# Fitting a nanobody to a four-helix bundle

A helical surface offers few deep pockets, so a binder must pair exposed polar groups and cover scattered hydrophobic side chains without crowding either. Here the target is a four-helix bundle protein from Bacteroidota, and the binder is a nanobody.

Target sequence: MAKVERFEDLKIYQQAISIAIDIYKMFAEGNVKIDYGTRDQMQRAAMSISNNIAEGFEYDNNADFIRFLKYAKGSAGELRNQLYVLKELKMIDDAYYQNKYDELIQLSRQLAAFSKYLKNRQPNNN

Starting nanobody: QVQLVESGGGLVQPGRSLRLSCAASGYNISNNYAAWYRQAPGKQRELVASISAIGITTYADSVKGRFTISRDNGKNTVYLQMNSLKPEDTAVYYCNVGAGSYWGQGTQVTVSS

Numbering runs sequentially along each chain, without an antibody scheme. All structures are models, and computation alone decides whether a change helps, harms or leaves binding unaltered.

Initially, the nanobody's CDR1 loop meets target Lys25 and Glu29, CDR2 meets Ser18 and Asp22, and CDR3 meets Met26 and Tyr96. Its framework rests against target Asp93, Ala95 and Asn99. Each design alters the incumbent, the best nanobody so far, and is compared with it.

## Design 1: p.Ser52Thr and p.Ile54Leu

These two CDR2 changes are predicted to weaken binding. In the incumbent, binder Ser52 hydrogen-bonds to target Ser18, and binder Ile54 packs against that same serine. The variant has no reliable pose, so either threonine's extra methyl or leucine's different branching could be responsible.

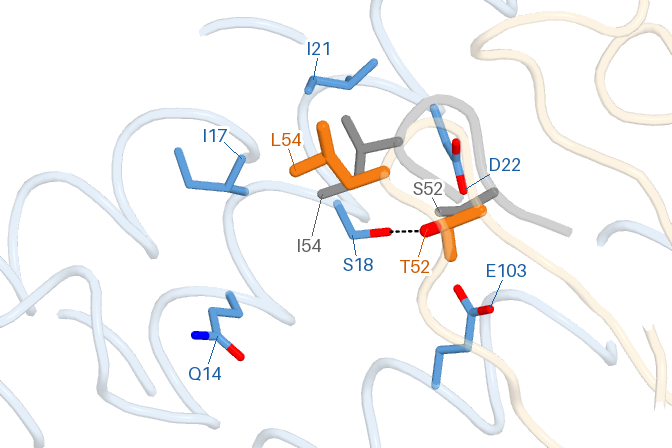
The changes p.Ser52Thr and p.Ile54Leu near target Ser18, Ile21 and Asp22, with old side chains gray, new ones orange and target residues blue. Each close-up shows one of several predicted models, with close polar atoms joined by dashes; the text goes by what most predictions agree on, which may be fewer bonds.

## Design 2: p.Gly98Tyr

Tyrosine at this CDR3 position weakens predicted binding. Binder Gly98 only grazes target Asn31, and the variant cannot be placed confidently. The ring may lack room, or the loop may need glycine's flexibility.

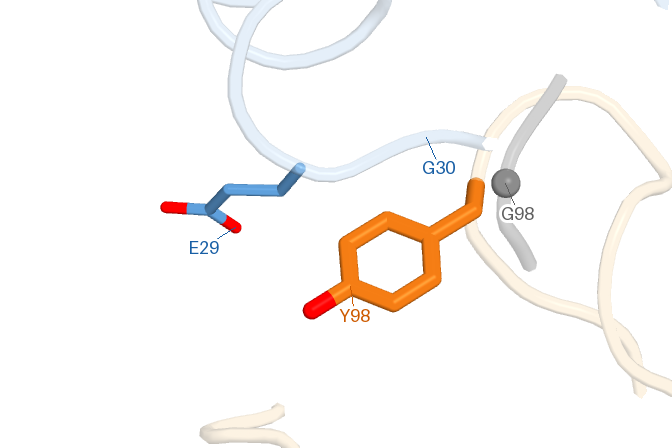
The change p.Gly98Tyr with target Glu29 and Gly30.

## Design 3: p.Asn32Ile and p.Ile56Tyr

This pair is predicted to weaken binding greatly. Binder Asn32 in CDR1 lies against target Glu29, while Ile56 in CDR2 skims target Gln14, Gln15 and Ser18. No dependable complex emerges. Isoleucine may be a poor neighbor for a carboxylate, but the two effects cannot be separated.

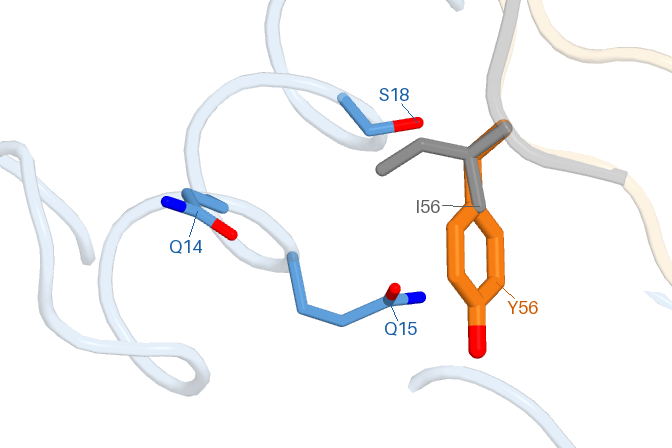
The change p.Ile56Tyr, overlaid on the earlier pose, with target Gln14, Gln15 and Ser18.

## Design 4: p.Tyr27Ile, p.Asn32Gln and p.Ala99Leu

Predicted binding weakens sharply with these three changes. In CDR1, Tyr27 brushes target Glu29 and Asn32 packs against it; in CDR3, Ala99 rests on target Met26 and Tyr96. Leucine might overfill that space, though the variant gives no trustworthy pose to check.

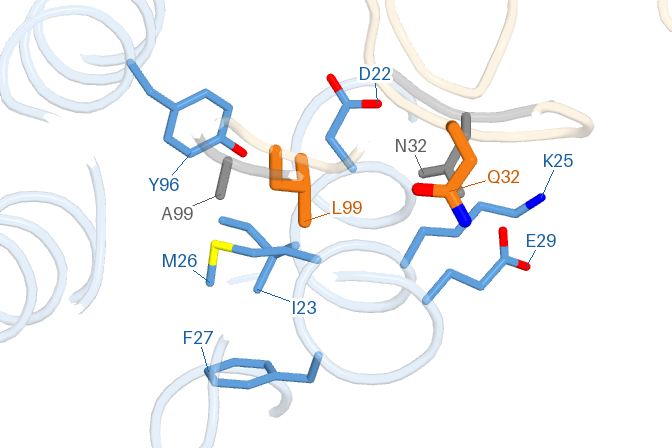
The changes p.Ala99Leu and p.Asn32Gln, overlaid on the earlier pose, with target Met26, Glu29 and Tyr96.

## Design 5: p.Tyr27His and p.Ile56Tyr

Together these are predicted to strengthen binding, and they enter the incumbent. Binder His27 makes no steady contact, but Tyr56 packs on target Ser18, which isoleucine only skimmed. Framework Trp103 also gains packing on target Ala95. The broad ring plausibly covers the helix better, and its presence here casts suspicion on Ile32 in design 3.

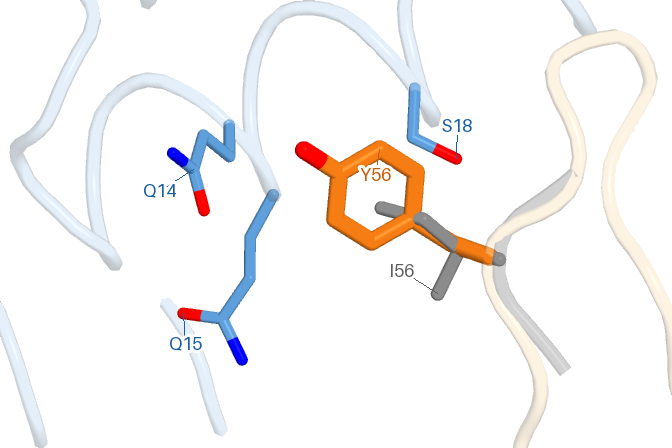
The change p.Ile56Tyr with target Gln14, Gln15 and Ser18.

## Design 6: p.Ser52Gln and p.Thr58Met

Lengthening these CDR2 side chains is expected to weaken binding severely. Binder Ser52 bonds to target Ser18, whereas Thr58 hardly reaches target Glu103. The variant's placement is uncertain; glutamine may be too long to reproduce serine's bond.

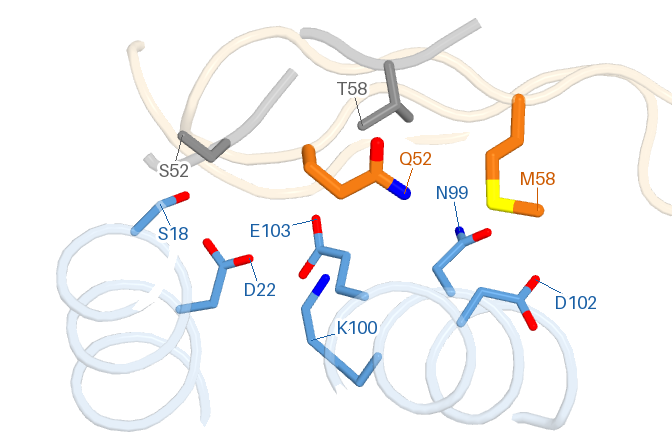
The changes p.Ser52Gln and p.Thr58Met with target Ser18, Asp22 and Glu103.

## Design 7: p.Ser52Thr and p.Tyr56Ile

Binding is predicted to weaken greatly. Both changes alter partners of target Ser18, one hydrogen-bonding and one packing, and no credible pose remains. Threonine has now appeared in two setbacks, suggesting that keeping a hydroxyl at binder position 52 is not enough.

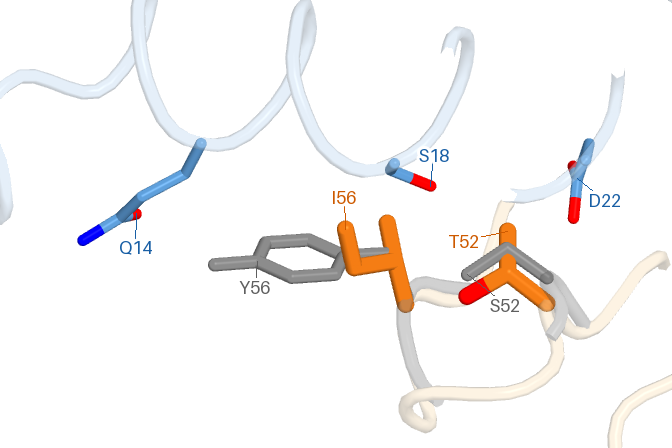
The changes p.Ser52Thr and p.Tyr56Ile, overlaid on the earlier pose, with target Gln14, Ser18 and Asp22.

## Design 8: p.Ile29Val

Trimming this CDR1 residue strengthens predicted binding, so valine is kept. Neither side chain steadily touches the target, although framework Tyr37 gains packing on target Asn99. The local contacts do not explain the gain, which may be indirect.

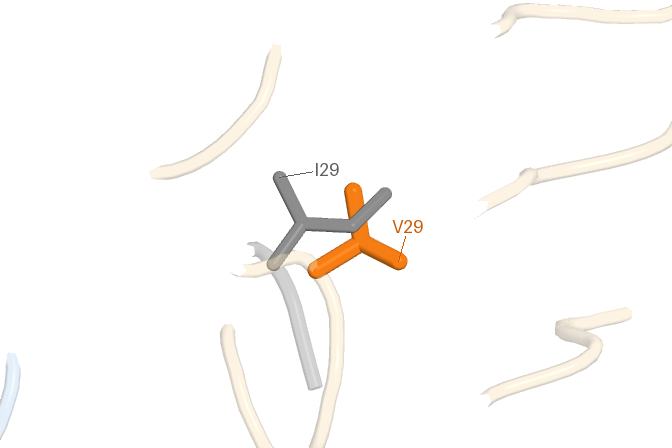
The change p.Ile29Val, with no target residue close enough to draw.

## Design 9: p.Ser52Arg

Arginine alone is predicted to weaken binding drastically. A long cation replaces the small hydrogen-bond partner of target Ser18, and the complex can no longer be modelled with confidence. This isolates binder position 52 as sensitive, perhaps because space is tight.

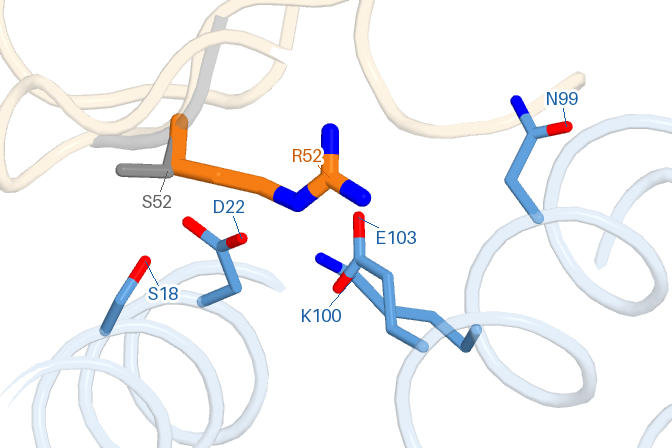
The change p.Ser52Arg, overlaid on the earlier pose, with target Ser18, Asp22, Lys100 and Glu103.

## Design 10: p.Tyr56Ile and p.Ser101Asn

The prediction for this pair is weaker binding. Binder Ile56 still packs on target Ser18. In CDR3, Asn101 keeps serine's packing on target Asp93 but loses its hydrogen bond, and binder Tyr37 stops packing on target Asn99. Small losses without compensation may account for the decline.

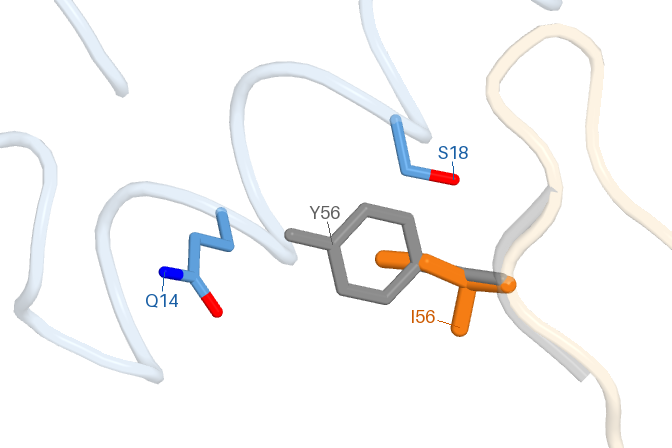
The change p.Tyr56Ile with target Gln14 and Ser18.

## Design 11: p.Ser101Met and p.Tyr102Asn

These CDR3 changes are predicted to strengthen binding, and both carry forward. Binder Met101 also forgoes the hydrogen bond to target Asp93, but packs on both Asp93 and Ile92, a plausible hydrophobic compensation. Asn102 gives up tyrosine's faint contact with target Asn31. Elsewhere, binder His27 and Ala53 gain packing on target Glu29 and Ile21, respectively, while Tyr37 loses its packing on target Asn99.

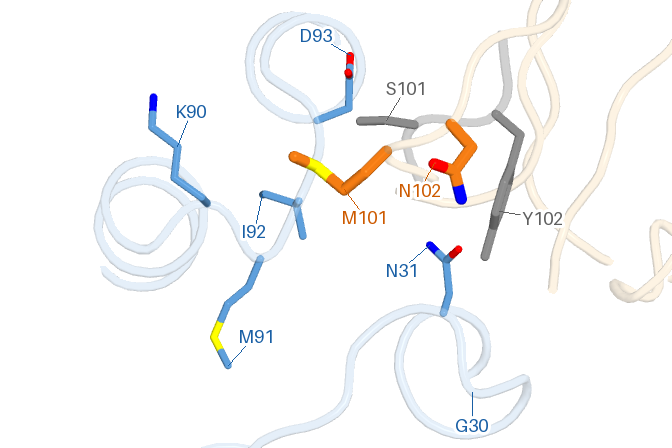
The changes p.Ser101Met and p.Tyr102Asn with target Asn31, Ile92 and Asp93.

## Design 12: p.Asn28Gln and p.Ser52Arg

Much weaker binding is predicted for this combination. Binder position 28 in CDR1 remains marginal to target Glu29. Arg52 trades the Ser18 hydrogen bond for salt bridges to target Asp22 and Glu103, but approaches the like-charged target Lys100. Binder His27 gains a bond to target Glu29's backbone, while Ala53 and Tyr56 lose packing on target Ile21 and Gln14. The salt bridges apparently cannot repay the disturbed fit.

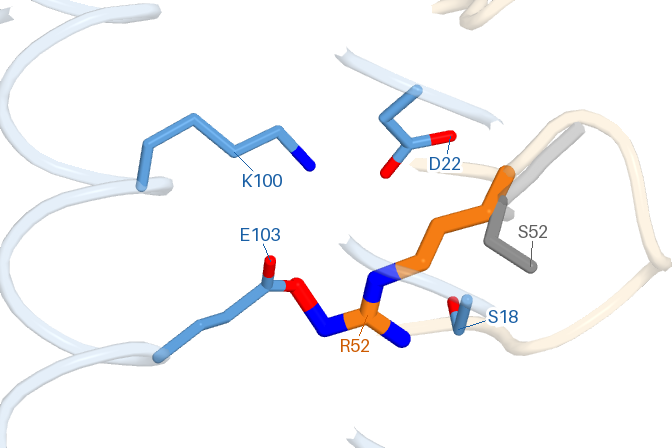
The change p.Ser52Arg with target Ser18, Asp22, Lys100 and Glu103.

## Design 13: p.Asn31Asp, p.Ala53Ile and p.Gly100Ala

This trio weakens predicted binding greatly, leaving no reliable pose. In the incumbent, binder Asn31 and Ala53 make backbone-mediated hydrogen bonds with target Lys25 and Asp22, respectively. Ala53 also packs on target Ile21, while Gly100 grazes target Asn31 and Asp93. Aspartate could complement the lysine, but added bulk at the other positions may obstruct close approach.

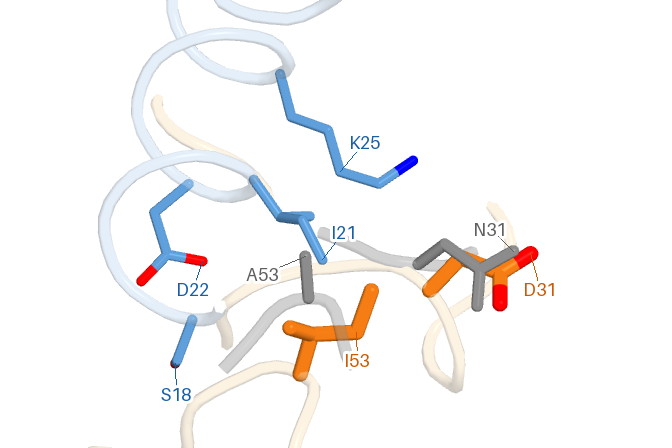
The changes p.Ala53Ile and p.Asn31Asp with target Ile21, Asp22 and Lys25.

## Design 14: p.Asn32Pro and p.Ile54Thr

A large weakening of binding is predicted here. Binder Pro32 loses asparagine's light contacts with target Lys25 and Glu29. Thr54 scarcely touches target Ser18, whereas isoleucine covered both Ser18 and Ile21, so lost hydrophobic packing probably contributes. Binder Ser30 gains a backbone hydrogen bond with target Lys25, but Tyr56 leaves target Gln14, and the framework loses bonds to target Asn99 and Asp93.

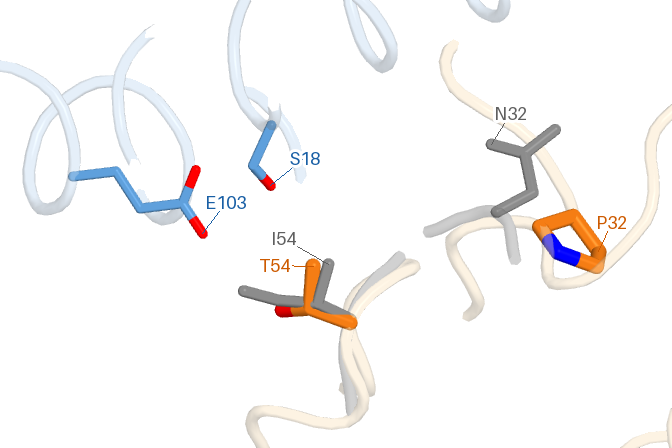
The changes p.Ile54Thr and p.Asn32Pro, with the old binder overlaid on the new pose, near target Ser18 and Glu103.

## Design 15: p.His27Asn, p.Asn31Thr and p.Asn32Gln

Reworking CDR1 this way is predicted to strengthen binding, giving a new incumbent. Binder Thr31 hydrogen-bonds to target Lys25 in place of the earlier backbone-mediated bond, and the longer Gln32 packs on target Glu29. These polar matches may outweigh two losses: Asn27 lacks histidine's packing on target Glu29 and Asn31, and binder Ala53 leaves target Ile21. No single change can take the credit.

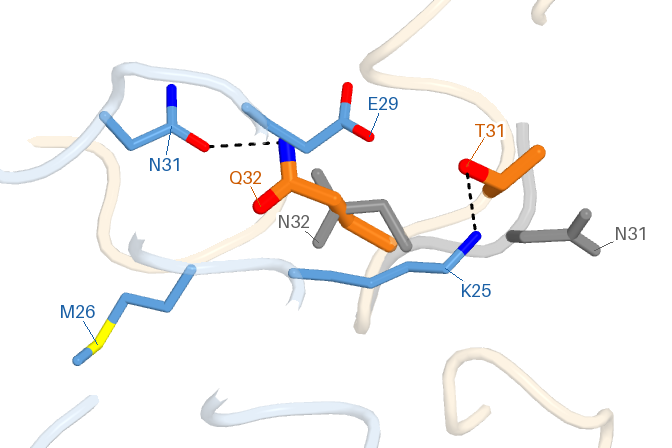
The changes p.Asn32Gln and p.Asn31Thr with target Lys25 and Glu29.

## Design 16: p.Gln32Arg and p.Ala99Met

These larger side chains are expected to weaken binding markedly, and the pose becomes uncertain. Arginine might pair with target Glu29, where binder Gln32 packs. However, binder Ala99 already fits against target Met26, Ile92 and Tyr96, with a backbone-to-backbone bond to Asp93. Methionine may crowd this spot, as leucine may have in design 4.

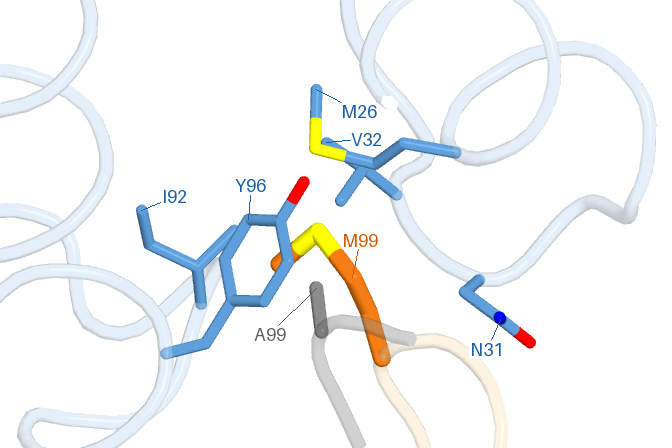
The change p.Ala99Met with target Met26, Ile92 and Tyr96.

## Design 17: p.Ser52Asp and p.Ile54Phe

Predicted binding becomes far weaker, with no dependable pose. The changes replace binder Ser52's bond to target Ser18 and Ile54's packing on Ser18 and Ile21. Aspartate could repel target Asp22, and phenylalanine could be too bulky.

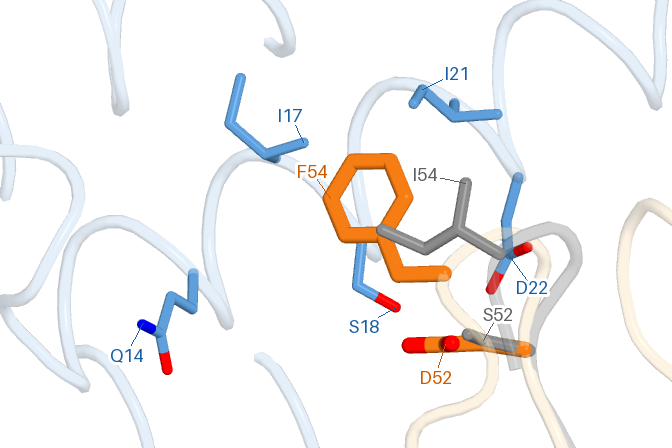
The changes p.Ile54Phe and p.Ser52Asp, overlaid on the earlier pose, with target Ser18, Ile21 and Asp22.

## Design 18: p.Gln32Tyr, p.Ser52Tyr and p.Tyr56Leu

The three changes are predicted to weaken binding greatly. They alter the binder's partners for target Glu29, Ser18 and Gln14, and the variant cannot be positioned reliably. Given design 9, bulk at binder position 52 is a likely contributor.

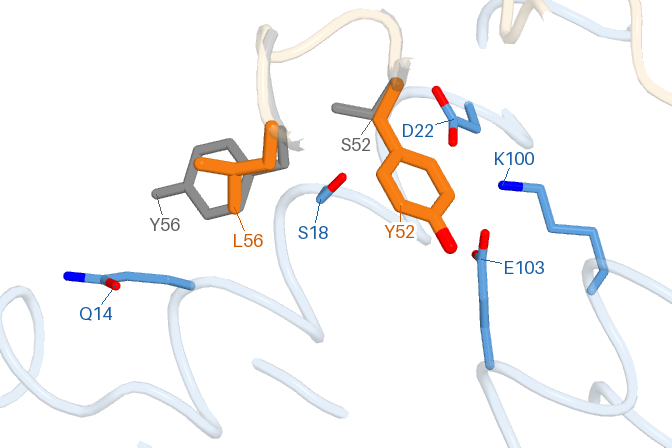
The changes p.Tyr56Leu and p.Ser52Tyr, overlaid on the earlier pose, with target Gln14, Ser18 and Asp22.

## What the target asks of a binder

Design 15 is the overall best, with a confidently modelled interface and far stronger predicted binding than the start. It carries p.Tyr27Asn, p.Ile29Val, p.Asn31Thr, p.Asn32Gln, p.Ile56Tyr, p.Ser101Met and p.Tyr102Asn.

Final nanobody: QVQLVESGGGLVQPGRSLRLSCAASGNNVSTQYAAWYRQAPGKQRELVASISAIGYTTYADSVKGRFTISRDNGKNTVYLQMNSLKPEDTAVYYCNVGAGMNWGQGTQVTVSS

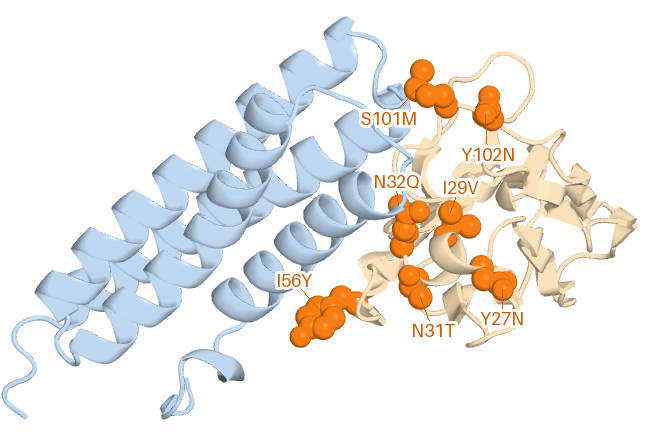
The final complex, with the target pale blue, the binder pale orange and side chains that differ from the start as orange spheres.

Along the helix bearing target Ser18, the predictions favor a small hydrogen-bonding serine at binder position 52, alanine at 53, hydrophobic isoleucine at 54 and a broad tyrosine at 56. They favor neutral polar Thr31 and Gln32 opposite target Lys25 and Glu29. In CDR3, compact Ala99 and flexible, hydrophobic Met101 suit the patch around target Ile92.

Binder Tyr33, Tyr37, Leu47 and Trp103 supply broad packing and several hydrogen bonds, chiefly around target Asp93 to Lys100, although none was varied.

The predictions argue most clearly against replacing binder Ser52, even to gain salt bridges, and against tyrosine at position 98. More tentatively, because those changes never came alone, they discourage enlarging Ala53 or Ala99 and replacing Ile54.